# Fitting a minibinder to V-type ATP synthase subunit D

The surface covered here belongs to subunit D of the V-type ATP synthase from Brachyspira. It is a largely hydrophobic patch of helices and loops, with glutamates along one edge. An 89-residue minibinder lays its second and third helices across it.

Target: MPTLKSKEAALRLEVRKITAEIELLKDEYQKLVKQNQNYNGFWTEFPEIVKIRNVNSEQKNIAGVKVSILTGIDFDIENVSMFNMPSWIRLAINMFELLMTLQIKIEMTENRLNALAYAKEKNYSES

Starting binder: DLLREIERIAARYGSGPIGRFRTLVAVFELVERLFGIRFESDEERVDVFFNLLLNYADARRRNPGRPDAEIIRRAVERTLREVRRARAQ

This is the structural model for those sequences.
Amino acid sequence: MPTLKSKEAALRLEVRKITAEIELLKDEYQKLVKQNQNYNGFWTEFPEIVKIRNVNSEQKNIAGVKVSILTGIDFDIENVSMFNMPSWIRLAINMFELLMTLQIKIEMTENRLNALAYAKEKNYSES
Amino acid sequence: DLLREIERIAARYGSGPIGRFRTLVAVFELVERLFGIRFESDEERVDVFFNLLLNYADARRRNPGRPDAEIIRRAVERTLREVRRARAQ
Repeated sequence: MPTLKSKEAALRLEVRKITAEIELLKDEYQKLVKQNQNYNGFWTEFPEIVKIRNVNSEQKNIAGVKVSILTGIDFDIENVSMFNMPSWIRLAINMFELLMTLQIKIEMTENRLNALAYAKEKNYSES
Repeated sequence: DLLREIERIAARYGSGPIGRFRTLVAVFELVERLFGIRFESDEERVDVFFNLLLNYADARRRNPGRPDAEIIRRAVERTLREVRRARAQ
């Protein structure tokens, strides 16, 4: 009884923490998205310029649940597209990479929340 | 003759996605020089450039089958009007 009660309390706390994290990330994303309609043309017409090569993550065990935490993203920028480009283009690409990173972080954090919420529900059913 | 300059630039960089991107960058810088547009920061320059890309995508969608240089010219002209309007205030 104390062990099951402690596990449920730990899961409940983690779900609350992750929910707060998602809210903060979405607020930051919306802040950057004020420029999103200006960037829409880039996605539609030039999807080949910036590609995600790898999404780096590490596994963690939270209250018996294996979850993935984002540690970084490796971007692949077409070398020909950057050769002899004005320096201000690097600023544009950096802002775009930041936006993509936040989108992926939100998605992975939501996936983490879903995994923990499922585990919390399963633990409750067993009690 | 803006259209002919755009055609010359497009021929230089080719027609793939990379070539079109380089064409738009080169055209943006040409227009900046020809019309004496001075940006207060690289952040402003980036904002206007991405507005050009938005206008290009919109013009492409609304004018299928037109030559790419004509679509770029239309997007540039719209972007210039928007910049001039914003600065007149």

Every structure and binding outcome below is a computer prediction, and none has been measured. Each step makes substitutions in the parent, the best design so far.

## 1. I18V

Does I18V improve binding?

Prediction: No, it is neither better nor worse. In helix 2, isoleucine rests against target E78 and V80, while the smaller valine meets target I49. One nonpolar contact may compensate for the others. The parent stays.

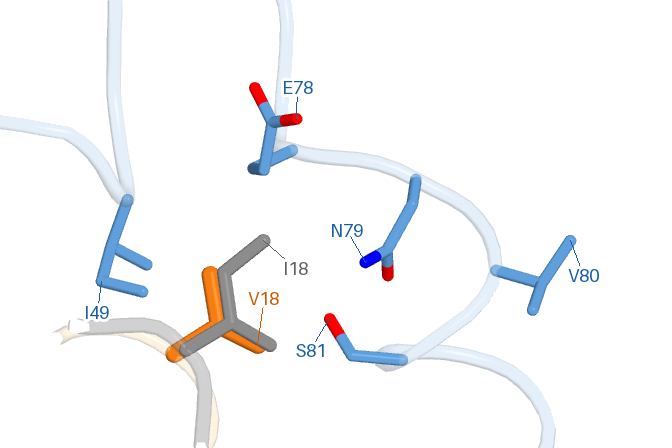
I18V near target I49, E78 and V80, with the old side chain gray, the new one orange and target residues blue. Only one of the repeated predictions is pictured each time, with dashes for its possible hydrogen bonds; a bond that most other predictions lack is treated as absent in the text.

## 2. P17H, F28I, D42F and R45I

Do these substitutions favour binding or disfavour it?

Prediction: They strongly disfavour it. In the parent, P17 touches target E48, while F28, D42 and R45 surround target W88. The variant cannot be placed reliably. Remodelling the tryptophan's surroundings may be costly, but no single substitution can be blamed.

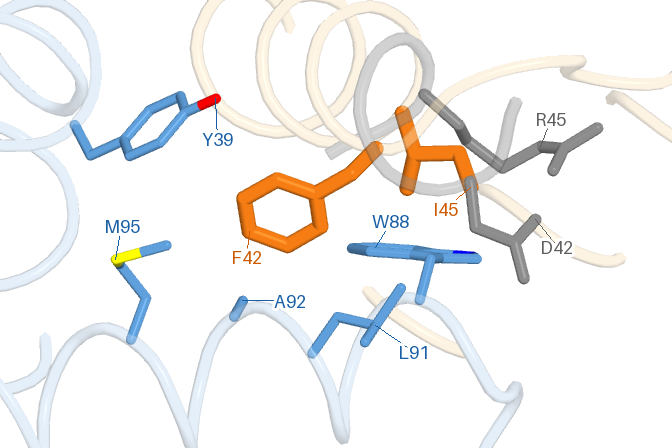
D42F and R45I near target W88 and L91.

## 3. L53Y

Is L53Y an improvement on the parent?

Prediction: No, a step backward. In helix 3, L53 lies against target F42 and F46. An aromatic ring seems a natural partner for them, yet the variant's position is uncertain. This parent may not accommodate the extra bulk.

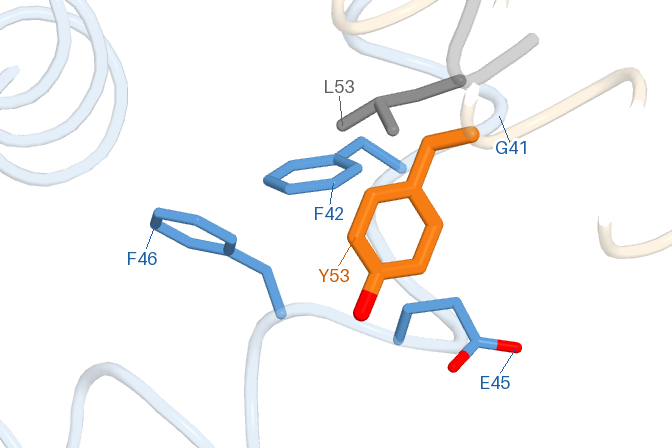
L53Y beside target F42 and F46.

## 4. D42Y

Which way does D42Y move binding?

Prediction: Downward. The binder's short aspartate in helix 3 sits against target W88. With tyrosine, no dependable binding arrangement emerges, perhaps because the ring needs more room. The starting design remains the parent.

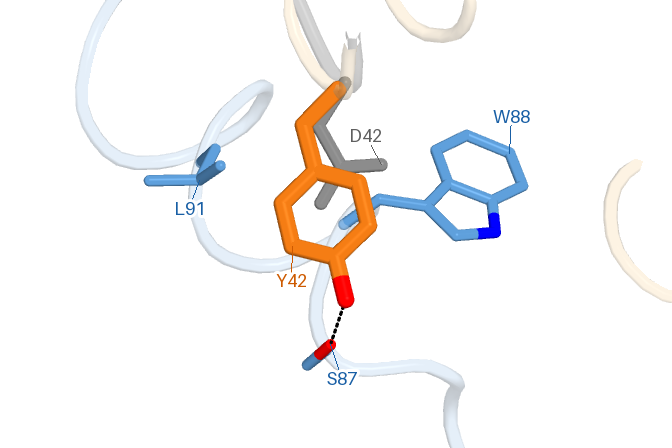
D42Y near target S87, W88 and L91.

## 5. I37L, E43S, V46A and D47E

Does this variant gain or lose affinity?

Prediction: It gains a great deal. In helix 3, binder A46 keeps valine's contacts with target L91 and A92 but releases W88. Binder E47 reaches target M95, where aspartate only grazed N38. Position 43 still just brushes target L91, and loop position 37 has no lasting contact.

Elsewhere, binder F50 picks up target L32 and M95, and I18 meets target E48. Binder E29 loses target P86 and W88, and L54 loses target N38. A smaller residue at 46 may let the helix settle differently, though credit belongs to the group. This becomes the parent.

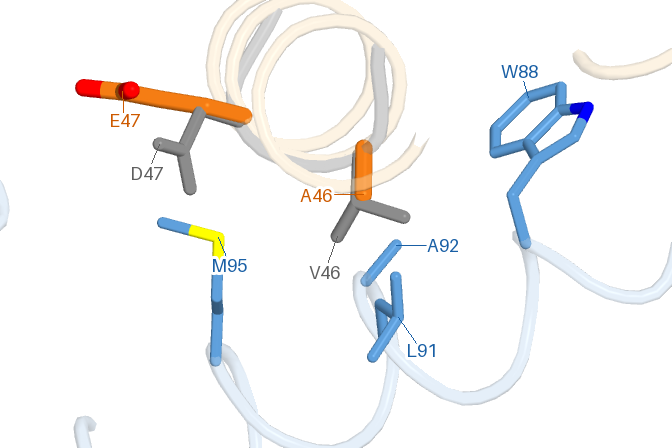
V46A and D47E near target W88, L91, A92 and M95, with the old binder laid onto the new pose.

## 6. L53Y in the new parent

Would skipping L53Y here mean missing a better binder?

Prediction: Yes, it binds far better. Leucine now touches target F42, F46 and F96. Tyrosine keeps these and adds target I49, although binder L24 and Y56 lose target F46, and A57 loses target Y39.

The same substitution hurt in step 3. The intervening changes apparently position the helix so that a larger ring can fill this aromatic pocket. Y53 joins the parent.

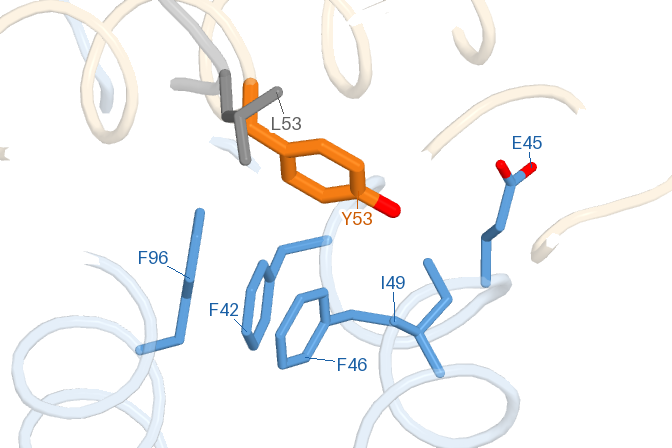
L53Y among target F42, F46, I49 and F96.

## 7. P17I

Does P17I make a better binder?

Prediction: No, a large regression. Proline, early in helix 2, touches target E45 and E48, whereas isoleucine touches E48 and I49. That swap hardly explains the loss, but proline's constrained backbone may help shape the start of the helix.

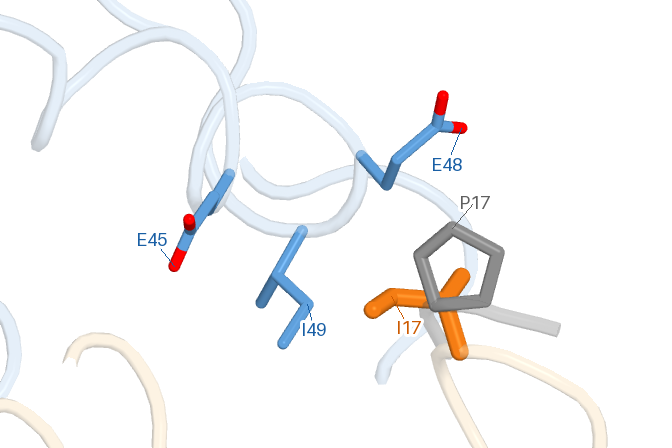
P17I beside target E45, E48 and I49.

## 8. F49Y, F50Y, Y56I and A57L

Do these helix 3 substitutions help or hinder binding?

Prediction: They hinder it severely, leaving no credible placement. In the parent, F49 contacts target W88, I89 and F96, and F50 contacts target L32, M95, F96 and L99. Binder Y56 hydrogen-bonds to target E45, and A57 skims target G41 and F42. Burying hydroxyls, removing a hydrogen bond and adding bulk could each contribute.

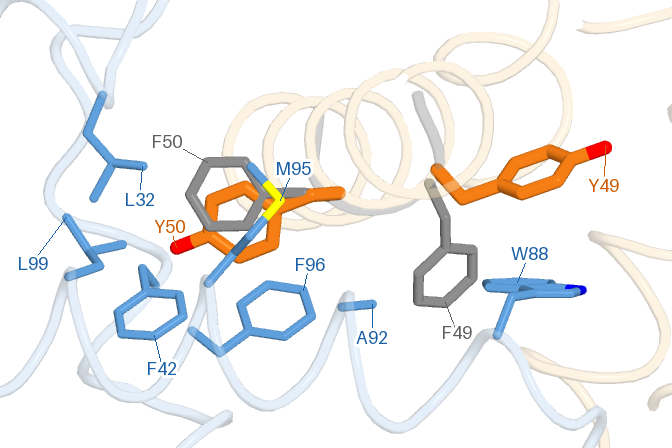
F49Y and F50Y near target L32, W88, M95 and F96, with the variant laid onto the parent's pose.

## 9. P17K, F21K, D42L and A57M

Does this set improve on the parent?

Prediction: No, it is a long step backward, with no trustworthy pose. In the parent, F21 nestles among target F46, I49, V80, M85 and I89, a poor setting for a charged lysine. That is one plausible cause, but the binder also changes beside target E45 and E48 (P17), W88 (D42) and G41 (A57).

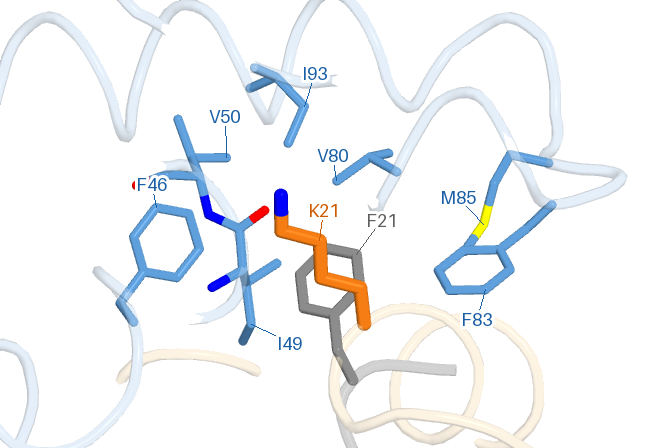
F21K near target F46, I49, V80 and M85, with the variant laid onto the parent's pose.

## 10. F50R

In which direction does F50R shift binding?

Prediction: Sharply downward. Binder F50 fills a hydrophobic site formed by target L32, M95, F96 and L99. The arginine variant has no reliable placement, probably because those residues cannot compensate for a buried charge.

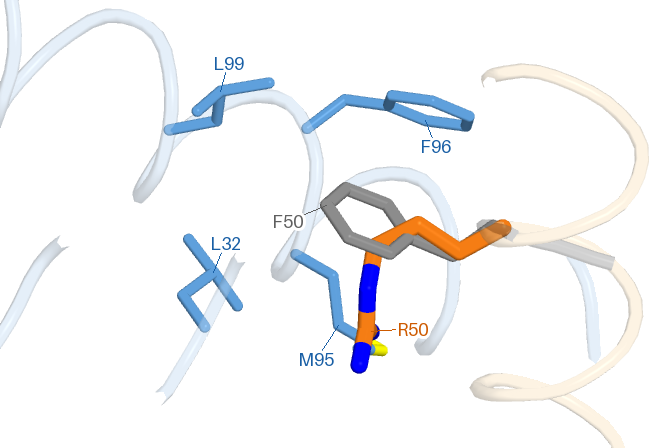
F50R near target L32, M95, F96 and L99, with the variant laid onto the parent's pose.

## 11. L54Y

Is affinity gained or lost with L54Y?

Prediction: Much is lost. From helix 3, leucine touches target V33, Y39 and F42, but tyrosine keeps only V33. Unlike the neighbouring pocket, this site seems poorly shaped for a large ring.

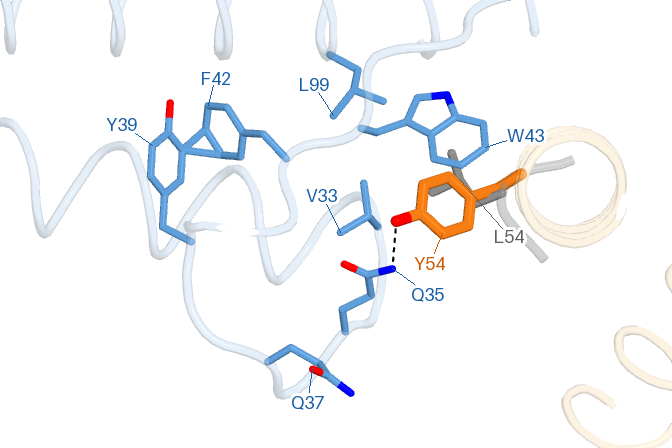
L54Y near target V33, Y39 and F42.

## 12. R22A

Would passing over R22A mean overlooking a better binder?

Prediction: No, binding declines steeply. In helix 2, R22 lies against F83 in a target loop. Arginine's long chain and flat charged tip both suit an aromatic face. Alanine offers neither, and the variant's placement becomes uncertain.

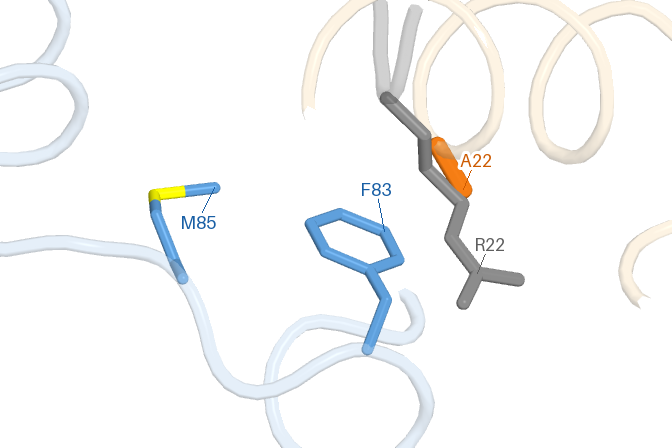
R22A near target F83 and M85.

## 13. D42E

Does D42E represent an improvement in binding?

Prediction: No, a major regression. Aspartate rests against target W88, while the longer glutamate hydrogen-bonds to target S87 and the W88 backbone. Binder V25 gains target W88, but E47 loses its salt bridge to target K34, and F50 loses target L32. The extra length may nudge helix 3 out of place despite the new bonds.

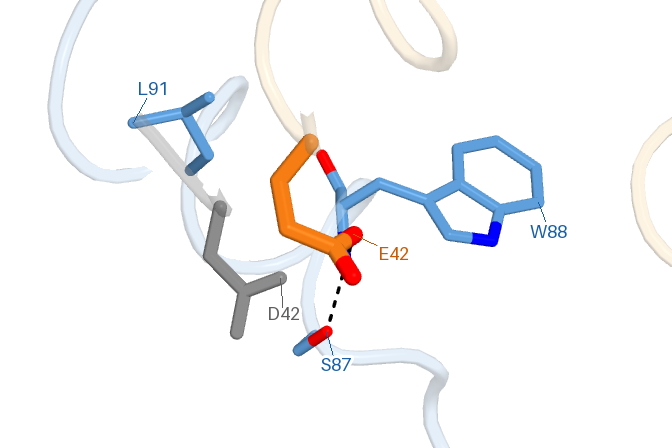
D42E beside target S87 and W88.

## 14. L54I

Does L54I favour binding or disfavour it?

Prediction: Neither, it seems. Isoleucine keeps target Y39 and F42 but misses V33. Binder N55 gains a hydrogen bond to target Q37, while E47 loses its salt bridge to target K34. A similarly sized aliphatic residue appears acceptable, and the parent keeps leucine.

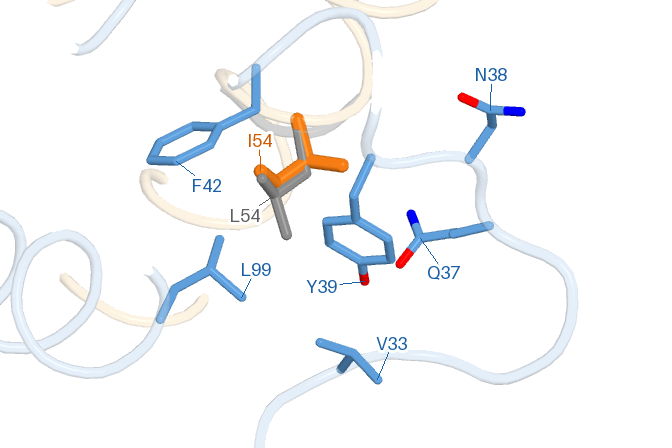
L54I near target V33, Q37, Y39 and F42.

## 15. F28K, Y56F, A57G and R78F

Is this variant an advance on the parent?

Prediction: No, it falls far behind. Binder K28 still meets target W88, but without an aromatic ring. F56 gives up the hydrogen bond to target E45 and touches target F46 instead. G57, a residue that tends to weaken helices, brushes target E45 rather than G41 and F42. In helix 4, position 78 loses its faint contact with target N36. These effects cannot be separated.

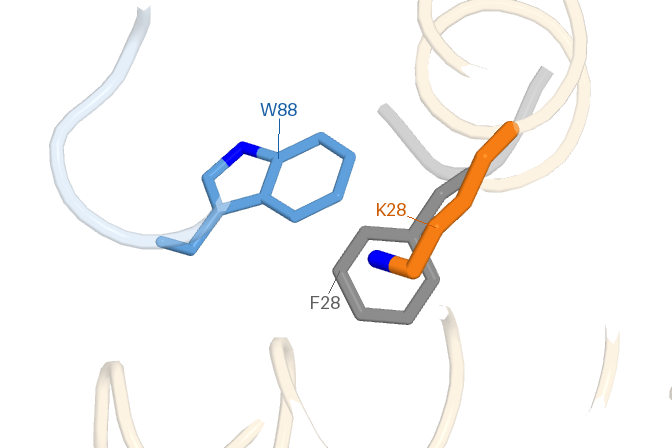
F28K beside target W88.

## 16. V25I

Does binding move up or down with V25I?

Prediction: Far down. In helix 2, valine sits against target M85 and P86. Isoleucine adds just one carbon, yet no dependable pose remains, suggesting a tight fit against this loop.

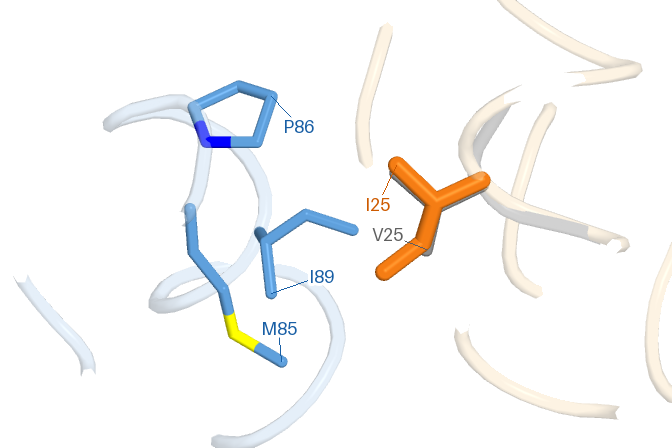
V25I near target M85, P86 and I89.

## 17. R22E

Does R22E gain or lose affinity?

Prediction: It loses heavily, and its placement is uncertain. Glutamate puts a shorter, negative side chain where arginine met target F83. Together with the alanine result, this suggests that arginine's reach or positive charge matters.

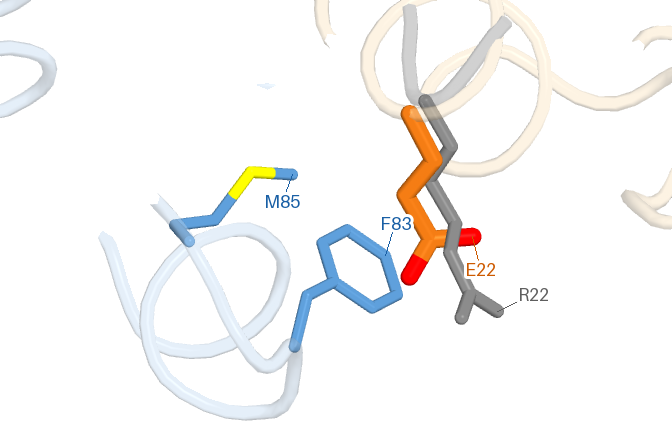
R22E near target F83 and M85, with the variant laid onto the parent's pose.

## What this target wants

The best design comes from step 6 and carries I37L, E43S, V46A, D47E and L53Y. It is predicted to bind far better than the start, with a confidently modelled interface.

Final binder: DLLREIERIAARYGSGPIGRFRTLVAVFELVERLFGLRFESDSERAEVFFNLYLNYADARRRNPGRPDAEIIRRAVERTLREVRRARAQ

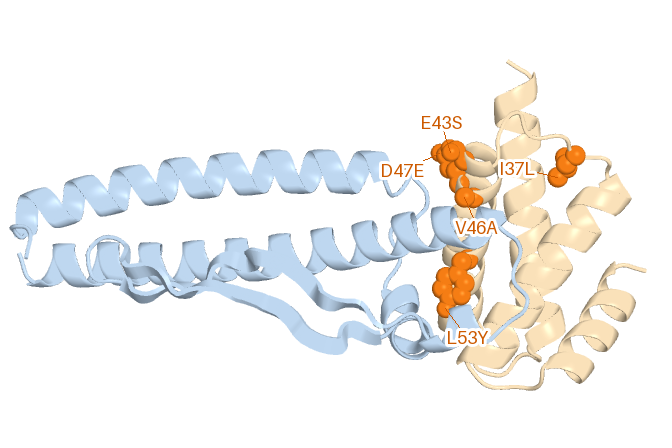
The final complex, with the target pale blue, the binder pale orange and side chains that differ from the start as orange spheres.

The predictions favour an aromatic core of binder F21, F49, F50 and Y53 over the target's hydrophobic patch. Tyrosine at 53 pays off only after the group of substitutions that includes A46 and E47. Around the core, they favour proline at binder position 17, arginine at 22, valine at 25, a short aspartate at 42, and leucine or isoleucine at 54. Position 18 accepts isoleucine or valine.

At the edges, binder R20, Y56 and R60 make polar contacts with target E45, E47 pairs with target K34, and F28 and R45 flank target W88, though none is tested alone.

The predictions argue against charge in the hydrophobic core, extra bulk at binder positions 25, 42 and 54, and accepting new hydrogen bonds at the expense of the surrounding fit.